# Tuning an antibody against a YecH family protein

The starting design is an antibody Fv with a heavy chain (HC) and a light chain (LC): VH: QVQLVQSGAEVKKPGSSVKVSCKASGGSIRNPAVSWVRQAPGQGLEWMGGIFLFLGILNYAQKFQGRVTITADESTSTAYMELSSLRSEDTAVYYCARANPGQYGYFAIWGQGTMVTVSS VL: DIQMTQSPSTLSASVGDRVTITCRASRDIEDGLAWYQQKPGKAPKLLIYLADELESGVPSRFSGSGSGTEFTLTISSLQPDDFATYYCQQSLDLSGLTFGGGTKVEIK

Its target is a YecH family protein from Photobacterium sanguinicancri: MTESVHAHNVLNMLLEDGADFTLASLRQAVVTQFGDDVRFYTCSQQGLTFDALLAFLLDRRKVIQDGDKITANRDRMCSH

This is the structural model for those sequences.
Amino acid sequence: MTESVHAHNVLNMLLEDGADFTLASLRQAVVTQFGDDVRFYTCSQQGLTFDALLAFLLDRRKVIQDGDKITANRDRMCSH
Amino acid sequence: QVQLVQSGAEVKKPGSSVKVSCKASGGSIRNPAVSWVRQAPGQGLEWMGGIFLFLGILNYAQKFQGRVTITADESTSTAYMELSSLRSEDTAVYYCARANPGQYGYFAIWGQGTMVTVSS
Amino acid sequence: DIQMTQSPSTLSASVGDRVTITCRASRDIEDGLAWYQQKPGKAPKLLIYLADELESGVPSRFSGSGSGTEFTLTISSLQPDDFATYYCQQSLDLSGLTFGGGTKVEIK
């Protein structure tokens, strides 16, 4: 199995200039870049699927859902 | 705002199953997540599992793995929790709870609870 | 599973008292903690999420603090409406959410 990907990689995709993601387009971008069996880690968690990671980021308000758009919340970015 | 209305109280025999419904009046059950939490008489709160249709997440607490089934019907805005192989220790109030908007684990809205009594 | 330990299990207090309830997690849960109030015969009510964020409509005498493994719910001046049982809940591990054992706040 490949190594886990740090969650900040998904946040970086959302922080890019011109980023314009829905859940569907973000999922597709993650699959394209990291593969469909990718697992993620954070400071406190490991082995997360993309969907589990996104639920976690939404709960921490690091990611915001506005209608069908998914954006990064710059005010809550974790420093690593 | 959205309210969660649960099915009525049930009396069950050991070894049977119960299915509790939870209807989101005035809203959808796709987003945010809906969880099930139970409370035995005089005891604390116990999370049983949750469903977040928006993200396709379905989790069960390890204690209930294999006995609990959580489903949702978007067309009726109704979530269900089914607990099988009932024992007397399953006598409890069963709550459905809805998270804050866009979230999974912070339960802002609760149903009224469904008493399930398991006795011979 | 992440174990959540509340203390004290029971607390006697008078109207006007400053009340402090603690919750300890068996491992680092960052700020992934909620506090609930429950009165007999009623569903729990969310007070605080993300350790220190006050839920809409909750009186400002309630506050939360802490991060990592140690968390505190404070009621700055206890009111008659505040006699209830309080539960903490971790929301770090979304595959296994867990509650503390509860703290019953009783009239002295």

Every structure and binding effect here is computed, not measured. Binder residues carry HC or LC, target residues have no prefix, and numbering runs sequentially along each chain rather than following an antibody scheme.

The Fv sits across a target helix. CDR-H2 lays HC F54 and HC L55 on a patch formed by L23, L54, A55 and Q65, while CDR-H3 gathers around D59. Acidic LC side chains pair with R60 and R76, and CDR-L3 reaches the loop carrying S44 and Q45. Each variant is built on the best design so far, the incumbent, and compared with it.

1. On the matter of HC Q103S + HC Y106S, predicted binding suffers badly. HC Q103 hydrogen-bonds to the backbone of L58 and D59, and both original side chains rest against D59. Serine is probably too short for these jobs, but the variant has no reliable pose, and neither swap can be blamed alone.

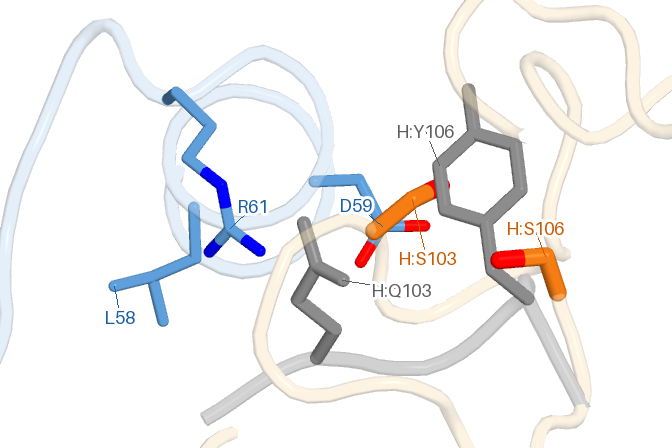
HC Q103S + HC Y106S laid onto the earlier pose, with old side chains gray, new ones orange, and target L58, D59 and R61 blue. Only one of the repeated predictions is pictured each time, with dashes for its possible hydrogen bonds; some don't hold up in repeat predictions, and the text doesn't count them.

2. The HC Y104D variant is predicted to bind far worse. HC Y104 hydrogen-bonds to D59 through its backbone, which aspartate could also do, yet no convincing pose emerges. A likely reason is repulsion between the new carboxylate and D59.

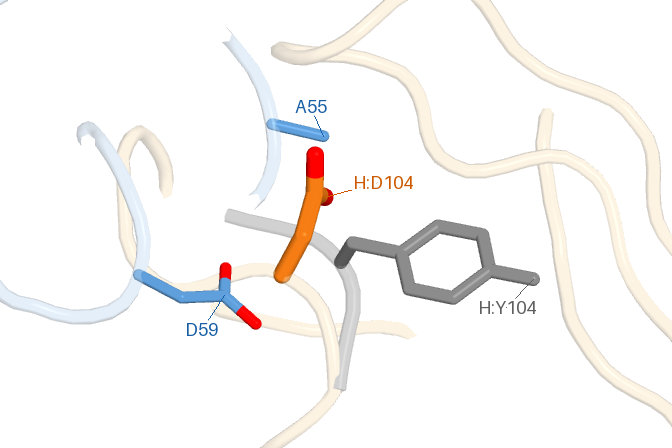
HC Y104D laid onto the earlier pose, near A55 and D59.

3. When it comes to HC G105K + LC S91Y, modelled binding stays about where it was. HC K105 keeps the backbone hydrogen bond to D59, while LC Y91 trades serine's bond to D59 for packing. Nearby, HC Q103 settles against L58 but loses its bond to D59, and HC Y106 slips off D59. Gains and losses may cancel, and the starting design stays.

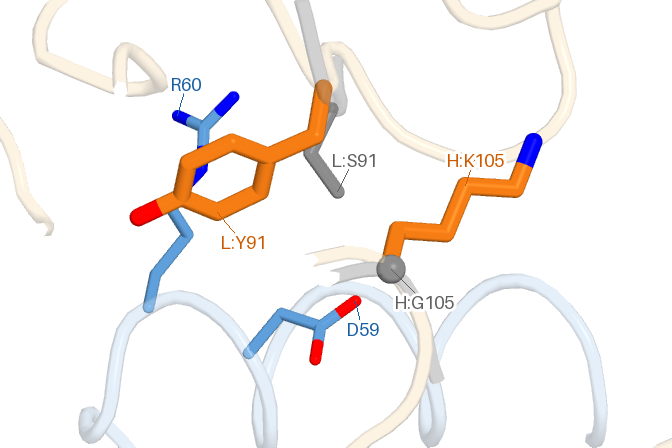
HC G105K + LC S91Y beside D59 and R60.

4. Predicted binding after HC Q103K + LC L94W deteriorates sharply. Lysine cannot reproduce the amide of HC Q103, which bonds to the target backbone, and tryptophan may be too bulky where LC L94 fits against A55 and F56. With no dependable pose, either or both could be responsible.

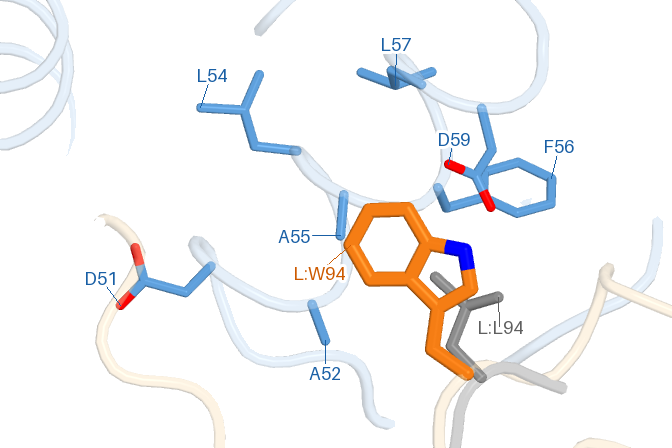
LC L94W laid onto the earlier pose, with target residues including A52, A55 and F56.

5. Here's my read on HC I57R: a large predicted loss in affinity. HC I57 lies against D51, so arginine might seem to offer a salt bridge, but the variant cannot be placed with confidence. Perhaps this spot needs compact, nonpolar packing more than an opposite charge.

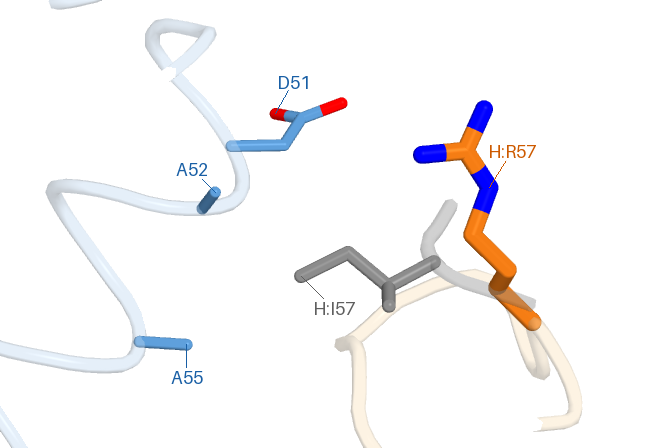
HC I57R near D51, A52 and A55.

6. On the matter of HC P32A + LC L92D, computed binding is essentially unaffected. HC position 32 makes no lasting contact either way. LC L92 leans on S44 and Q45, whereas aspartate adds side-chain hydrogen bonds to them and a salt bridge to R60. LC E30 loses its bond to S44, however, which may offset the gain. The pair is not kept.

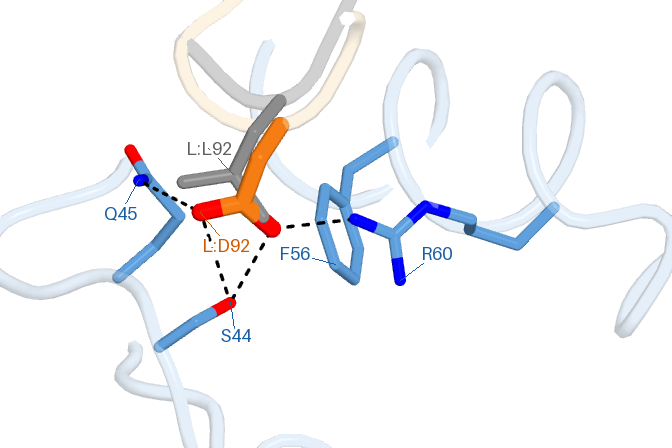
LC L92D among S44, Q45, F56 and R60.

7. The LC G32D + LC L50F variant is expected to bind far worse. LC G32 only grazes R60, while LC L50 rests on R60 and R61. Both swaps add bulk near these arginines, so crowding is plausible despite the attractive charge, though there is no trustworthy pose to confirm it.

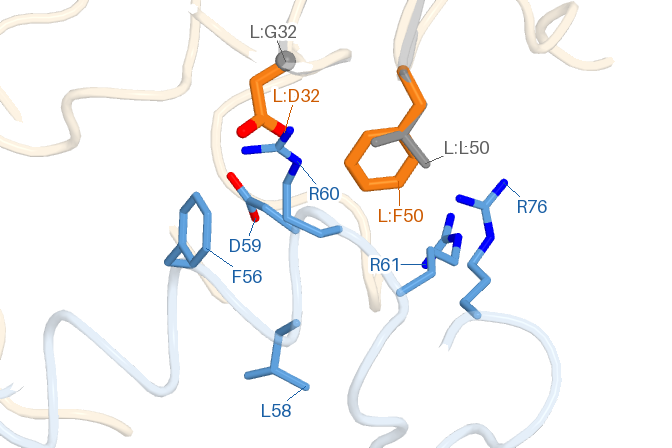
LC G32D + LC L50F laid onto the earlier pose, near D59, R60, R61 and R76.

8. When it comes to HC N31D, predicted binding gets worse. Asparagine hydrogen-bonds to Q65, whereas aspartate holds no steady contact, perhaps because it lacks the amide's hydrogen donor. HC Y104 gains packing on A55 and L58, but LC L94 loses F56.

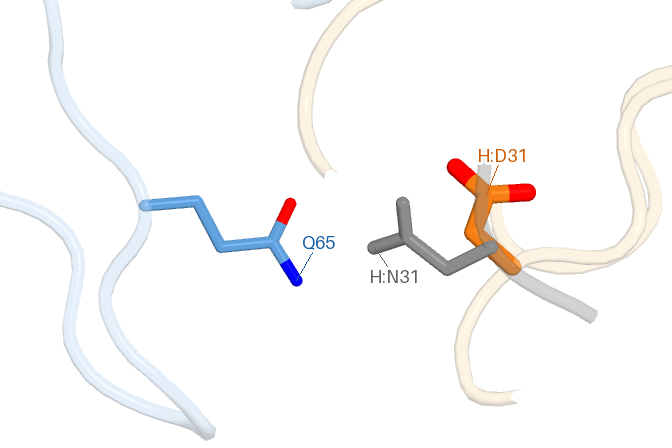
HC N31D beside Q65.

9. Modelled binding after LC Y49I improves. This framework tyrosine hydrogen-bonds to R61 and lies against it, while isoleucine hardly reaches it. In exchange, LC E53 forms a salt bridge with R61, suggesting that the smaller side chain frees the arginine for a charged partner. This variant becomes the incumbent.

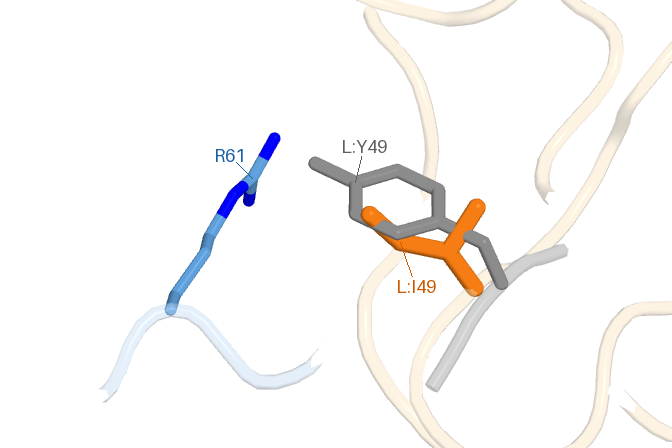
LC Y49I beside R61.

10. My read on LC D28N: probably no real difference in predicted affinity. Both side chains merely brush S44, so the charge here seems to matter little. The incumbent stands.

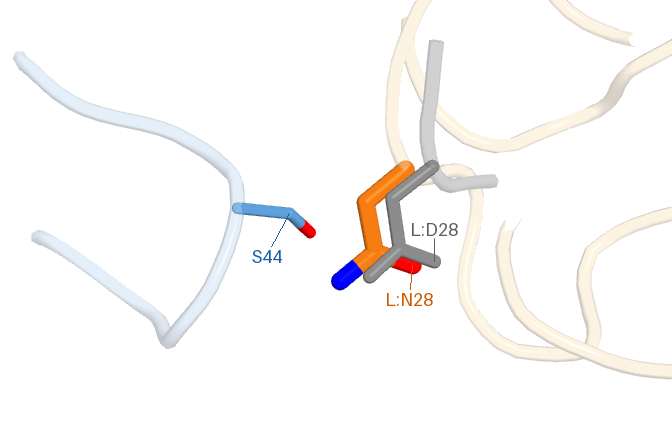
LC D28N beside S44.

11. On the matter of LC S91Y + LC L92D, predicted binding improves. LC Y91 packs against D59, giving up the incumbent's hydrogen bonds from this position to D59 and R60. Where leucine rested on the loop, LC D92 hydrogen-bonds to S44 and Q45 and pairs with R60. HC Q103 shifts its backbone bonding from D59 to L58, while HC Y106 leaves D59. Each swap appeared earlier in a neutral pair, so the benefit may depend on combining them, dropping their former partners or having LC I49 present. Both are carried forward.

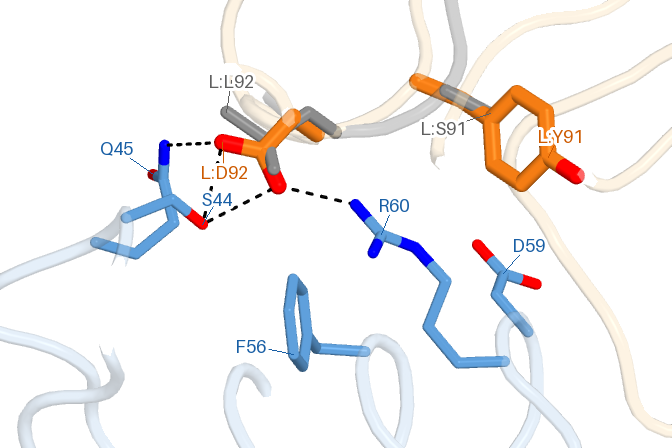
LC S91Y + LC L92D with S44, Q45, F56, D59 and R60.

12. The LC D92R variant is predicted to bind far worse. Arginine still hydrogen-bonds to S44, but it loses Q45 and replaces the salt bridge with a positive charge next to R60. Since neutral leucine is tolerated here, repulsion probably explains much of the damage.

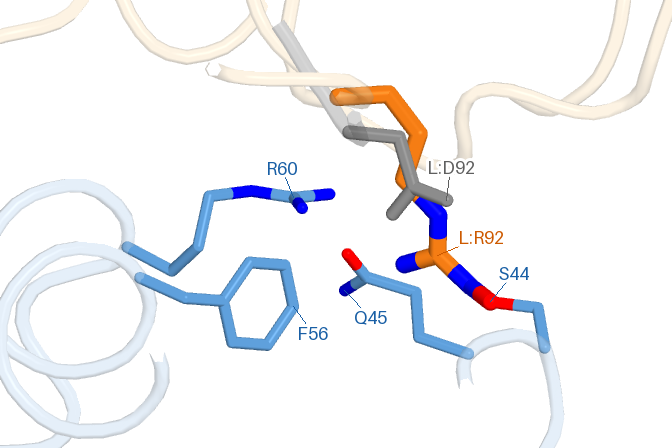
LC D92R with S44, Q45, F56 and R60.

13. When it comes to LC D93N, computed binding stays about level. Either residue only skims Q45, and LC R27 loses its bond to the S44 backbone at little apparent cost. This acid seems dispensable, but the swap is not kept.

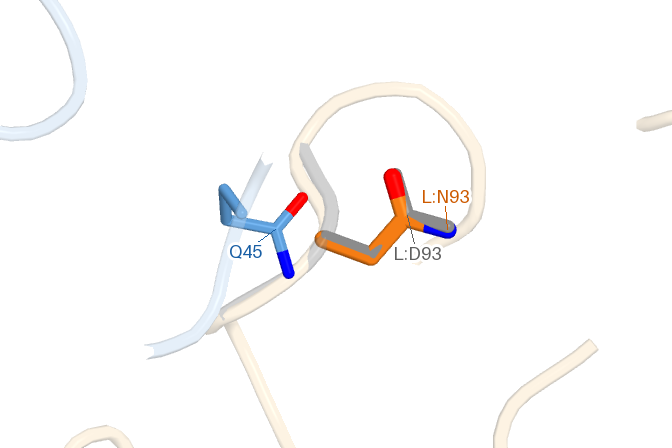
LC D93N beside Q45.

14. Predicted binding after HC F54M remains comparable. Phenylalanine touches L23 and Q65, while methionine keeps only Q65, and the bond from HC N31 to Q65 disappears too. The contacts don't explain why this costs so little. The incumbent keeps phenylalanine.

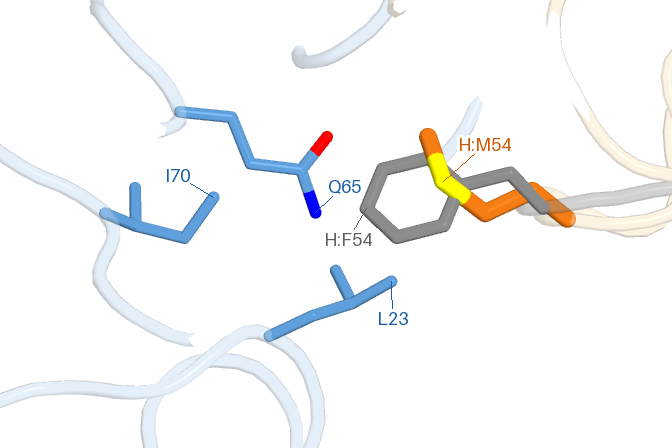
HC F54M near L23, Q65 and I70.

15. My read on HC L55H: a predicted loss in affinity. Leucine nestles among L23, L54 and A55, where the more polar histidine finds no stable contact. HC N31 and HC F54 also let go of Q65, and new packing by HC Y104 and LC L50 apparently fails to compensate. The patch seems to need a greasy partner.

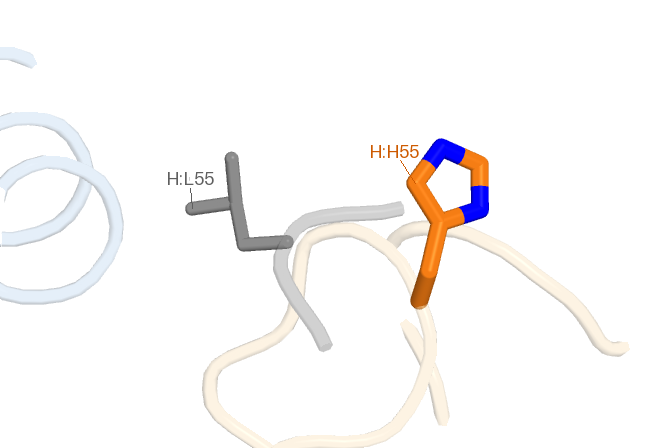
HC L55H with the old binder laid onto the new pose and no target residue close enough to draw.

16. On the matter of HC G102A + LC R27H, modelled binding improves. Glycine scarcely reaches L58 and Q65, while alanine's methyl group rests against Q65. Histidine gives up the bond from LC R27 to the S44 backbone and makes no lasting contact. The added packing could be the reason, as could less positive charge on the chain facing the target's arginines, but neither swap is tested alone. Both join the incumbent.

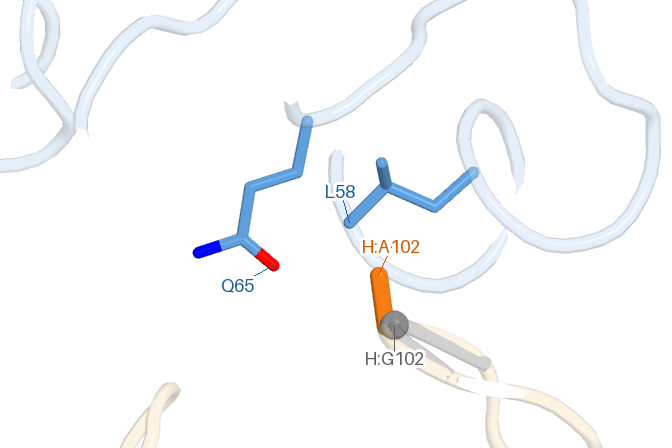
HC G102A beside L58 and Q65.

17. The LC D28L variant is expected to bind about equally well. Leucine packs against S44, which aspartate only brushes, but the extra contact brings no clear benefit and the swap is dropped. As with asparagine, this position looks permissive.

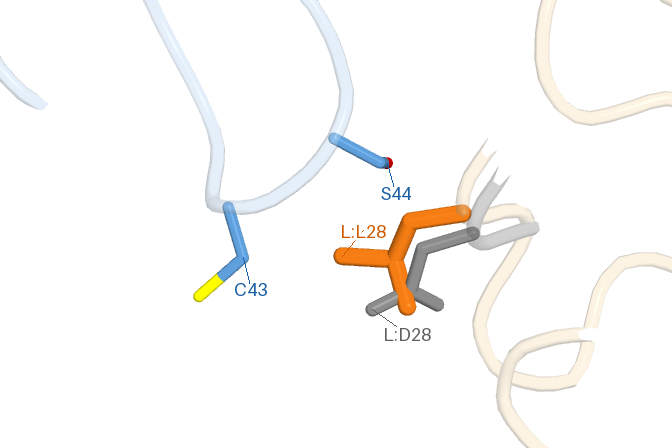
LC D28L beside C43 and S44.

The best design overall carries HC G102A + LC R27H + LC Y49I + LC S91Y + LC L92D. It has a confidently modelled interface and is predicted to bind far better than the start: VH: QVQLVQSGAEVKKPGSSVKVSCKASGGSIRNPAVSWVRQAPGQGLEWMGGIFLFLGILNYAQKFQGRVTITADESTSTAYMELSSLRSEDTAVYYCARANPAQYGYFAIWGQGTMVTVSS VL: DIQMTQSPSTLSASVGDRVTITCRASHDIEDGLAWYQQKPGKAPKLLIILADELESGVPSRFSGSGSGTEFTLTISSLQPDDFATYYCQQYDDLSGLTFGGGTKVEIK

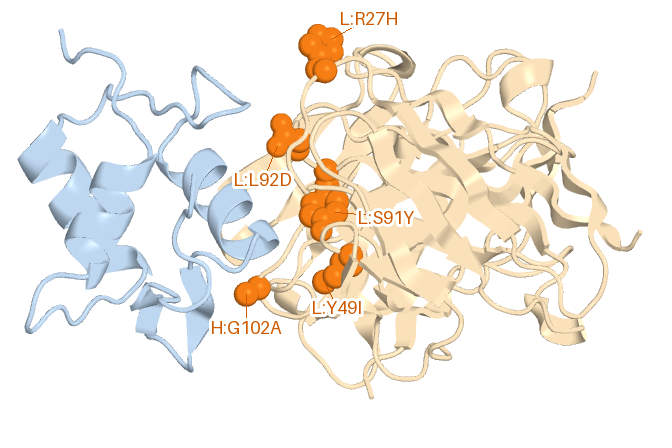
The final complex, with the target pale blue, the binder pale orange and side chains that differ from the start as orange spheres.

So what does this target want? At the center, the predictions favor a close wrap around L58 and D59: glutamine at HC 103, backbone hydrogen bonds from HC 104 and HC 105, and tyrosine at LC 91 when paired with aspartate at LC 92. They favor acids facing R60, R61 and R76, supplied by LC E30, LC D31, LC E53 and LC D92, with isoleucine rather than tyrosine at LC 49. Along the helix they favor moderately sized nonpolar side chains at HC 55, HC 57 and probably LC 94. Near Q65, the preferred design has an amide at HC 31, a hydrophobic residue at HC 54 and alanine at HC 102.

The predictions argue against a positive charge at LC 92 or HC 57, an acid at HC 104 or HC 31, and histidine at HC 55. Paired swaps also warn, less specifically, against trimming HC 103 and HC 106 or adding bulk at LC 32, LC 50 and LC 94.